# Minibinder variants against a bacterial Aha1-like domain

A tryptophan on a beta strand marks this site, which spans strands, loops and a helical face of the bacterial Activator of Hsp90 ATPase homologue 1/2-like C-terminal domain-containing protein. All structures and effects here are computed predictions, with no binding measured.

Target: MQHSVQLHRIFQAPLSRVYRAFVDPHALVKWMAPHGFIVQIEQFEPVVNGQYKIAFCNLSTGKCHGFHGQYLEVIPEQRLRYQDEFDSPDLPGLIQVTIEFKAVSVGTEVWIQQDNLPDAIPVDGCYLGWQECLDLLSLLVTPDIPDE

Starting 77-residue minibinder: MTKEERIEKLLKMASHRPKEKVEKIAKKLLDYAEEKGIDPSEMTLDQYAEATKKLGLNPYDIVVQDIYQFFIFEGKQ

Predicted structure:
């Protein structure tokens, strides 16, 4: 637990909408990058043993930072657990991420645990990156827009 | 941990948030917790929701949530 990040967030949105934002690649690209980066998705299969390959591309420099992973647990609207690895050999190690979802009286509660971060990654920076993403996620999922 | 120590640590963790807003809201929540005999690190979601209601705070506000998150993870560090 020394190189880990924990987050908790409540979203003013139904559980199904919040969960979909984590498993729909068209939604994911709207919130899953720190400020100043865009997301490129090469592969994204959010099912048990499914794989993903994603990059954060820096808008200022054009440089992309890739990472890839594999889903260990996919329990719809309850839990996502996956392993993640940076493409760069300078950031070795297998990260584990666990995301838990729960419908609560005030909306949707989400818990995030990210373990085994490489020593070269400052925990504070990783925490701030997650917070920036979650702020964008809140903007994405909060509107309740009826179509009929 | 004292209120002042909590606010000081919180300002470091929430450095991307407006400092004055963080300080003001954290003081309100900590004062409420003290008045009700609530240990901030053990504040339940129901207690959080009630606290925000009584204090006129938006429980979905990102600063308010950062503060609650800091409280509940404080005992896990």
């Amino acid at each position: 637990m020394q190189h880990s990040v924990q987050l908790h967030r409540i979203f003013q949105a139904p559980l199904s909408r919040v969960y979909r934002a984590f498993v729909d690649p068209h939604a994911l690209v709207k919130w899953m990058a720190p400020h100043g980066f865009i997301v490129q998705i090469e592969q994204f299969e959010p099912v048990v043993n499914g794989q993903y390959k994603i990059a954060f591309c820096n808008l200022s420099t054009g440089k992309c930072h890739g990472f890839h992973g594999q889903y260990l647990e996919v329990i719809p609207e309850q839990r996502l657990r996956y392993q993640d690895e940076f493409d760069s050999p300078d950031l070795p190690g297998l990260i584990q991420v666990t995301i838990e979802f729960k419908a609560v009286s005030v909306g949707t509660e989400v818990w995030i645990q990210q373990d085994n971060l490489p020593d070269a990654i400052p925990v504070d920076g990783c925490y701030l990156g997650w917070q920036e993403c979650l702020d964008l996620l809140s903007l994405l999922v909060t509107p309740d827009i009826p179509d009929e | 941990m004292t209120k002042e120590e909590r606010i000081e640590k919180l300002l470091k963790m929430a450095s991307h948030r407006p400092k004055e807003k963080v300080e003001k809201i954290a003081k309100k929540l900590l004062d409420y917790a003290e008045e009700k005999g609530i240990d901030p690190s053990e504040m339940t979601l129901d207690q959080y929701a009630e606290a925000t209601k009584k204090l006129g705070l938006n429980p979905y506000d990102i600063v308010v949530q950062d503060i609650y998150q800091f409280f509940i993870f404080e005992g896990k560090q």

The binder's fourth helix lies along target Gln6 to Ile10 and reaches Trp111, while binder His16 and Arg17 face the target helix bearing Gln131 and Asp135. Edited residues always belong to the binder, and their contact partners to the target.

Mutant 1 changes tyrosine 60 to isoleucine and glutamine 69 to methionine. Tyr60 touches Ile10, Phe11, Gln12 and Val106; Gln69 hydrogen-bonds to Tyr127 and the His8 backbone. Predicted binding is reduced relative to the start. Ile60 retains only Gln12, and Met69 packs without hydrogen bonds; either loss could be responsible.

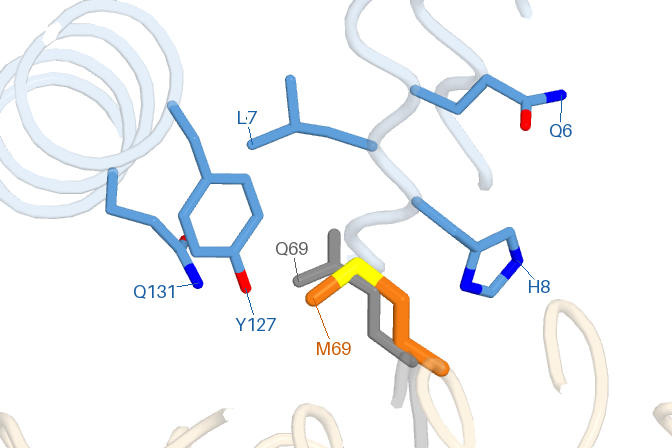
Glutamine 69 (gray) to methionine (orange), with target residues including His8 and Tyr127 in blue. These views use one predicted model apiece and draw its polar contacts as dashes; a bond that most other predictions lack is treated as absent in the text.

Mutant 2 changes tyrosine 68 to histidine and glutamine 69 to arginine, both at positions contacting His8. The pair is computed to be strongly unfavorable. The binder cannot be placed reliably, so contacts offer no explanation.

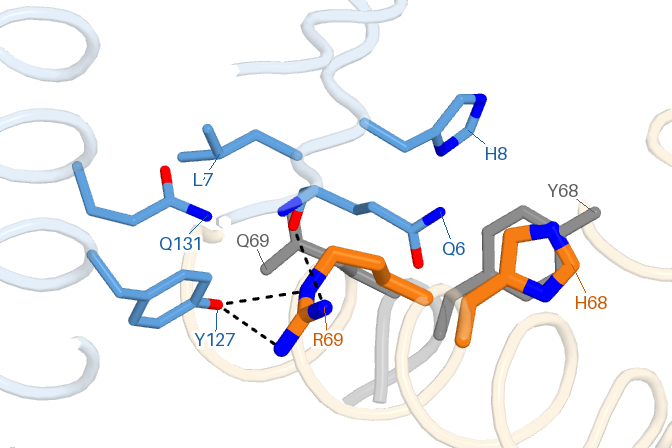
Glutamine 69 to arginine and tyrosine 68 to histidine, near target His8 and Tyr127.

Mutant 3 changes proline 59 to leucine and lysine 76 to arginine. Pro59 has no consistent partner, and Lys76 grazes Gln6. Predicted affinity increases, making this the running best. Leu59 meets Val106, as does binder Leu45, while Arg76 makes no lasting contact. Better hydrophobic cover of Val106 is a plausible cause, though neither edit is isolated.

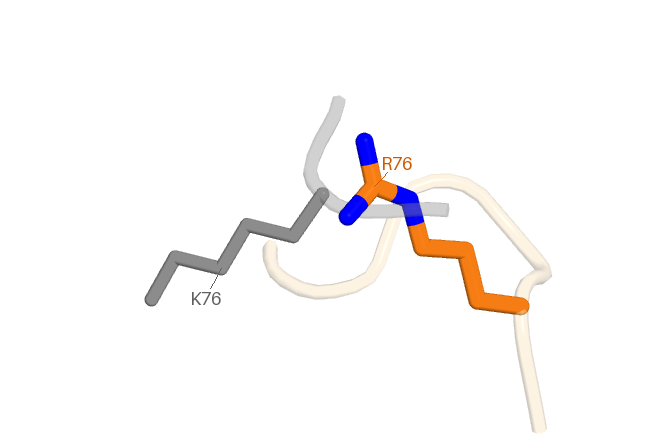
Lysine 76 to arginine, with the old binder overlaid on the new pose and no target residue within range.

Mutant 4 changes isoleucine 62 to tyrosine and glutamine 77 to tyrosine. Ile62 rests against Asp135, and Gln77 has no regular contact. Predicted binding is improved, and both edits carry forward. Tyr62 adds a hydrogen bond to the Asp135 backbone, and Tyr77 brushes Val123 and Asp124; either may contribute.

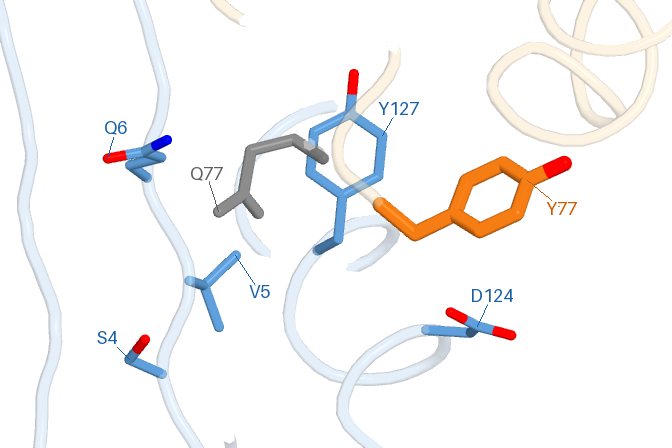
Glutamine 77 to tyrosine, near target Gln6, Asp124 and Tyr127.

Mutant 5 changes isoleucine 72 to alanine, where the original side chain lies against His8 and Trp111. This is predicted to destabilize the complex severely. Ala72 holds neither ring, suggesting that a methyl group is too short to supply important packing.

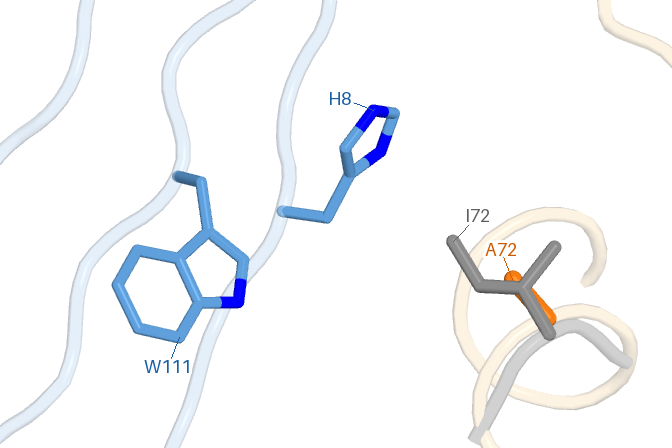
Isoleucine 72 to alanine, beside target His8 and Trp111.

Mutant 6 changes glutamine 65 to phenylalanine and phenylalanine 73 to glutamate. Gln65 hydrogen-bonds to the Ile10 backbone; Phe73 covers Gln6, Leu7, His8 and Trp111. Predicted affinity decreases sharply. The binder shifts, Glu73 disengages, and binder Arg17 loses its salt bridge to Asp135. Phe65 packs along the strand but cannot hydrogen-bond, so both edits could be costly.

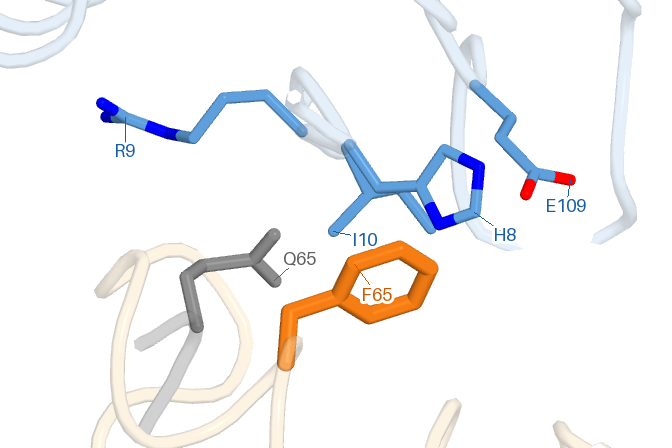
Glutamine 65 to phenylalanine, with target His8, Arg9, Ile10 and Glu109.

Mutant 7 changes methionine 13 to arginine and phenylalanine 73 to isoleucine. Met13 touches Tyr127, and Phe73 the patch around Trp111. Predicted binding is essentially unchanged, and neither edit is kept. Arg13 adds a salt bridge to Asp124, while Ile73 retains Gln6, Leu7 and Trp111. Another hydrophobic residue may suffice at 73, or the edits may offset each other.

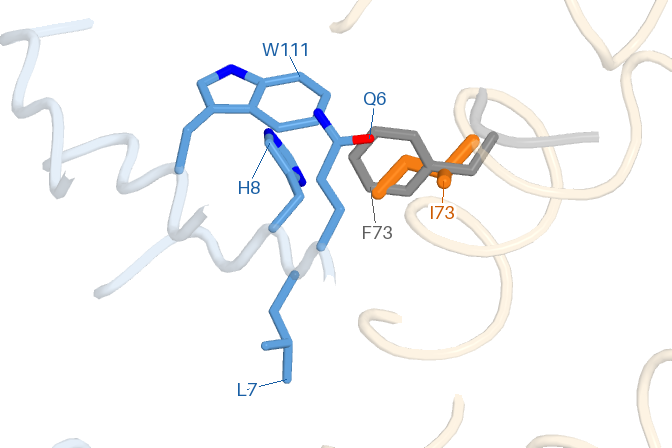
Phenylalanine 73 to isoleucine, with target Gln6, Leu7, His8 and Trp111.

Mutant 8 changes leucine 59 to proline and isoleucine 72 to valine. Leu59 contacts Val106, and Ile72 contacts His8 and Trp111. The combination is computed to be highly unfavorable. Both positions lose their partners. Valine appears too short at 72, like alanine, although the proline may share the cost.

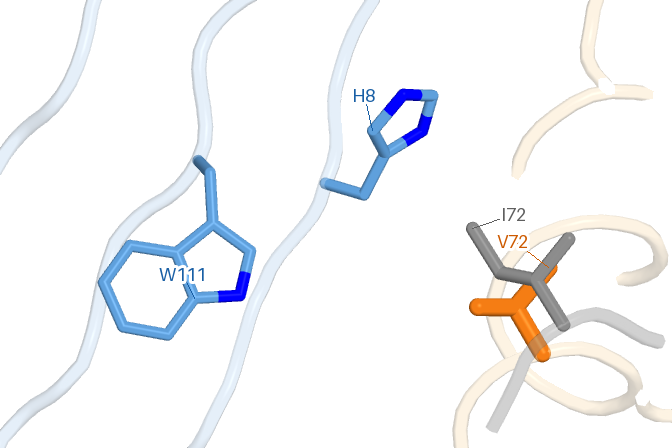
Isoleucine 72 to valine, beside target His8 and Trp111.

Mutant 9 changes tyrosine 60 to leucine. The tyrosine lies over Ile10, Phe11 and Gln12 and hydrogen-bonds to the Val106 backbone. Predicted binding is about the same, so Tyr60 stays. Leu60 still touches Ile10 and Gln12, suggesting that the hydrogen bond is dispensable when this packing survives.

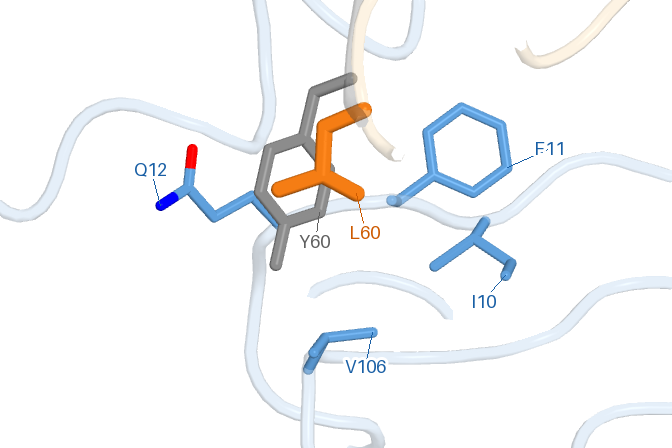
Tyrosine 60 to leucine, with target Ile10, Phe11, Gln12 and Val106.

Mutant 10 changes arginine 17 to leucine and arginine 76 to methionine. Arg17 forms a salt bridge with Asp135, while Arg76 skims Gln6 at most. Predicted binding is greatly reduced. Met76 remains marginal and Leu17 finds no partner, making the lost charge pair the likelier cause.

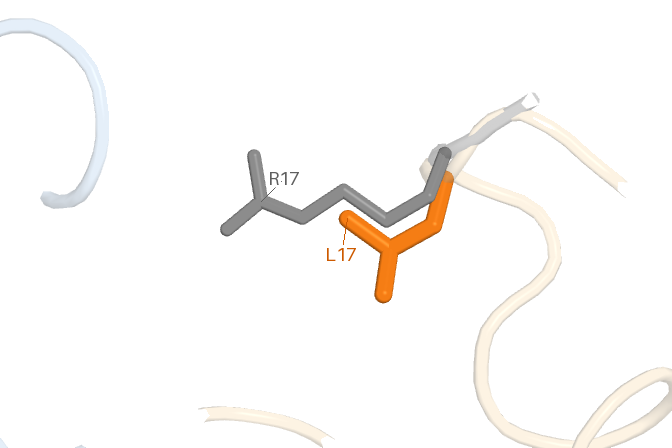
Arginine 17 to leucine, with the old binder overlaid on the new pose and no target residue within range.

Mutant 11 changes alanine 49 to methionine and glutamine 65 to phenylalanine. Ala49 just reaches Val106; Gln65 lies against Arg9 and bonds to the Ile10 backbone. Predicted affinity decreases steeply, and no dependable arrangement emerges to explain why. Both mutants carrying Phe65 fare badly, but neither tests it alone.

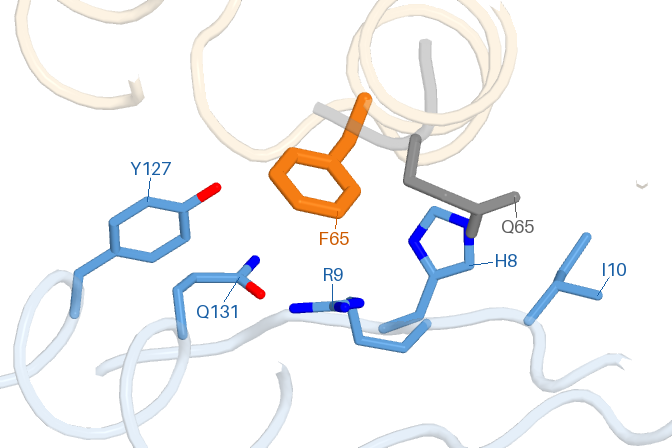
Glutamine 65 to phenylalanine, near target His8, Arg9 and Ile10.

Mutant 12 changes leucine 45 to phenylalanine, in the third helix against Ile10, Val104 and Val106. The edit is predicted to destabilize the complex markedly. Phe45 loses Val104, and the hydrogen bonds of binder Gln69 rearrange. A flat, larger ring probably fits these branched side chains less well.

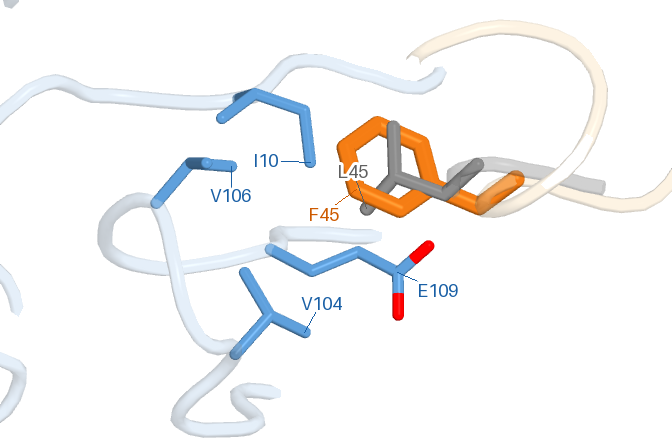
Leucine 45 to phenylalanine, near target Ile10, Val104 and Val106.

Mutant 13 changes only arginine 17 to leucine. Arg17 pairs with Asp135 but also sits near the positive target Arg9. The edit is computed to be very unfavorable. Leu17 disengages, and binder Tyr62 loses its bond to the Asp135 backbone. The salt bridge apparently outweighs any repulsion from Arg9.

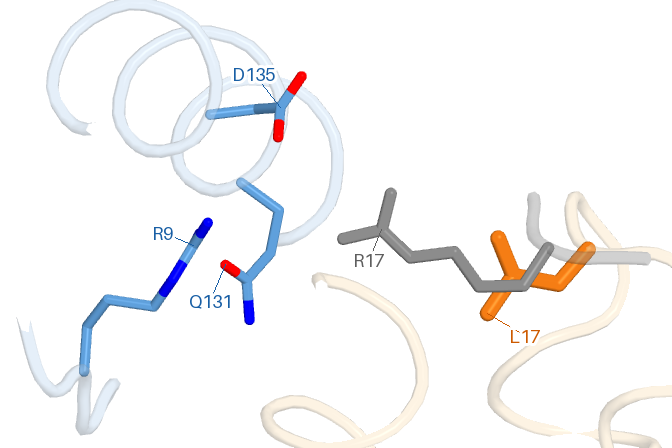
Arginine 17 to leucine, with target Arg9, Gln131 and Asp135.

Mutant 14 changes aspartate 66 to glutamate. In the running best, Asp66 scarcely reaches Gln131. The edit is predicted to stabilize the complex and is carried forward. Glu66 hydrogen-bonds to Tyr127 and lies against Gln131, which binder His16 and Arg17 now also engage. The extra methylene likely gives the same charge a more useful reach.

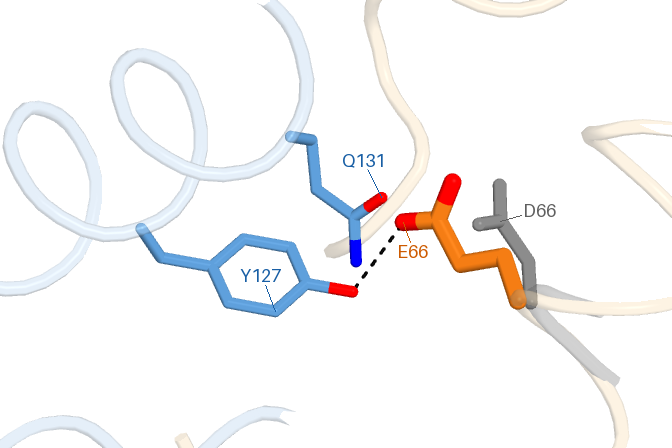
Aspartate 66 to glutamate, beside target Tyr127 and Gln131.

Mutant 15 changes tyrosine 68 to arginine, where the ring leans on His8. Predicted affinity is roughly unchanged, and the running best stands. Arg68 also contacts His8, so this packing seems not to require an aromatic ring.

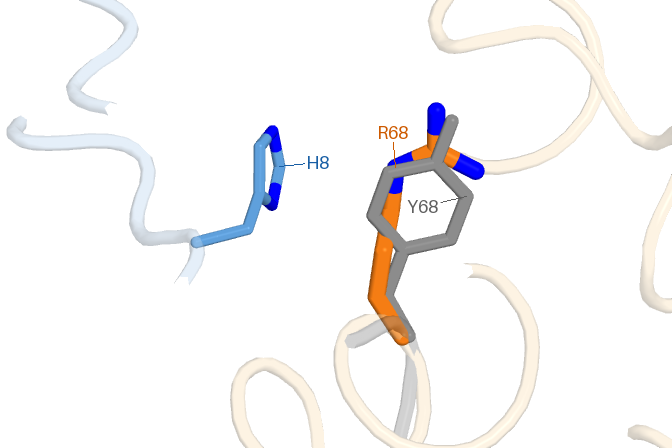
Tyrosine 68 to arginine, beside target His8.

Mutant 16 changes tyrosine 60 to glutamate and tyrosine 77 to histidine. Tyr60 spans Ile10 to Gln12 and Val106; Tyr77 now rests on Val123, Asp124 and Tyr127. Predicted binding is much reduced. Glu60 hydrogen-bonds to Thr142 and the Gln12 backbone, and His77 to Asp124, but these polar links apparently cannot replace the lost hydrophobic packing.

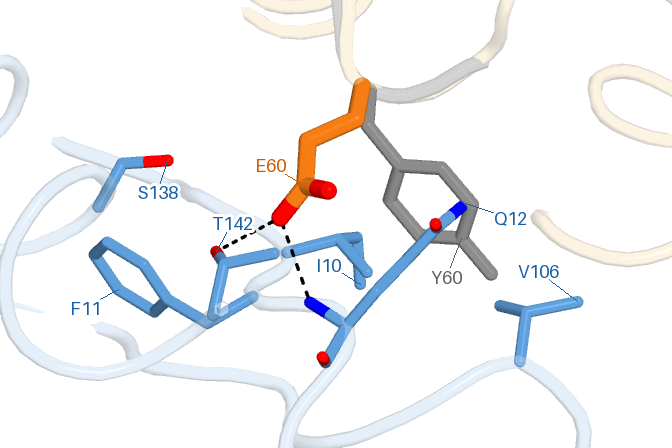
Tyrosine 60 to glutamate, near target Ile10, Gln12, Val106 and Thr142.

Mutant 17 changes leucine 59 to valine and glutamine 69 to tyrosine. Leu59 touches Val106, while Gln69 hydrogen-bonds to Gln131 and the His8 backbone. Predicted affinity decreases greatly. Val59 falls short of Val106, and Tyr69 bonds to Glu109 instead. Lost loop packing and a broken link between strand and helix may both matter.

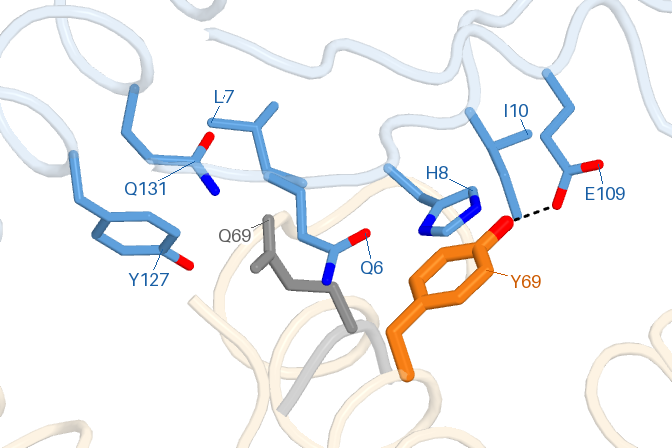
Glutamine 69 to tyrosine, near target His8, Ile10, Glu109 and Gln131.

The overall best is mutant 14, with predicted binding far better than the start. It carries proline 59 to leucine, isoleucine 62 to tyrosine, aspartate 66 to glutamate, lysine 76 to arginine and glutamine 77 to tyrosine, and its interface is modelled with confidence.

Final design: MTKEERIEKLLKMASHRPKEKVEKIAKKLLDYAEEKGIDPSEMTLDQYAEATKKLGLNLYDYVVQEIYQFFIFEGRY

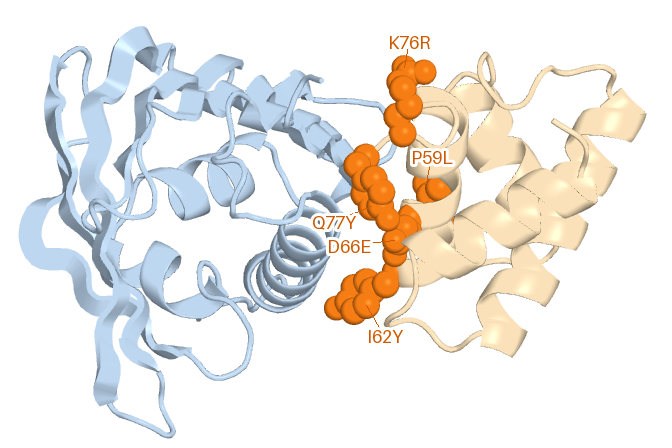
The final complex, with the target pale blue, the binder pale orange and side chains differing from the start as orange spheres.

The predictions favor a binder with closely fitted hydrophobic side chains over the target's strands and loops, and long polar ones toward its helix. Single edits give the clearest support to binder Ile72 against His8 and Trp111, Leu45 against Ile10, Val104 and Val106, Arg17 paired with Asp135, and Glu66 reaching Tyr127. Paired edits suggest, less firmly, keeping leucine at 59, tyrosines at 62 and 77, a hydrophobic residue at 73, and glutamines at 65 and 69 to hydrogen-bond with the strand backbone. Position 60 accepts tyrosine or leucine, and 68 tyrosine or arginine. The predictions argue against shortening 72, putting phenylalanine at 45 or removing the charge at 17, and more tentatively against glutamate at 60 or 73.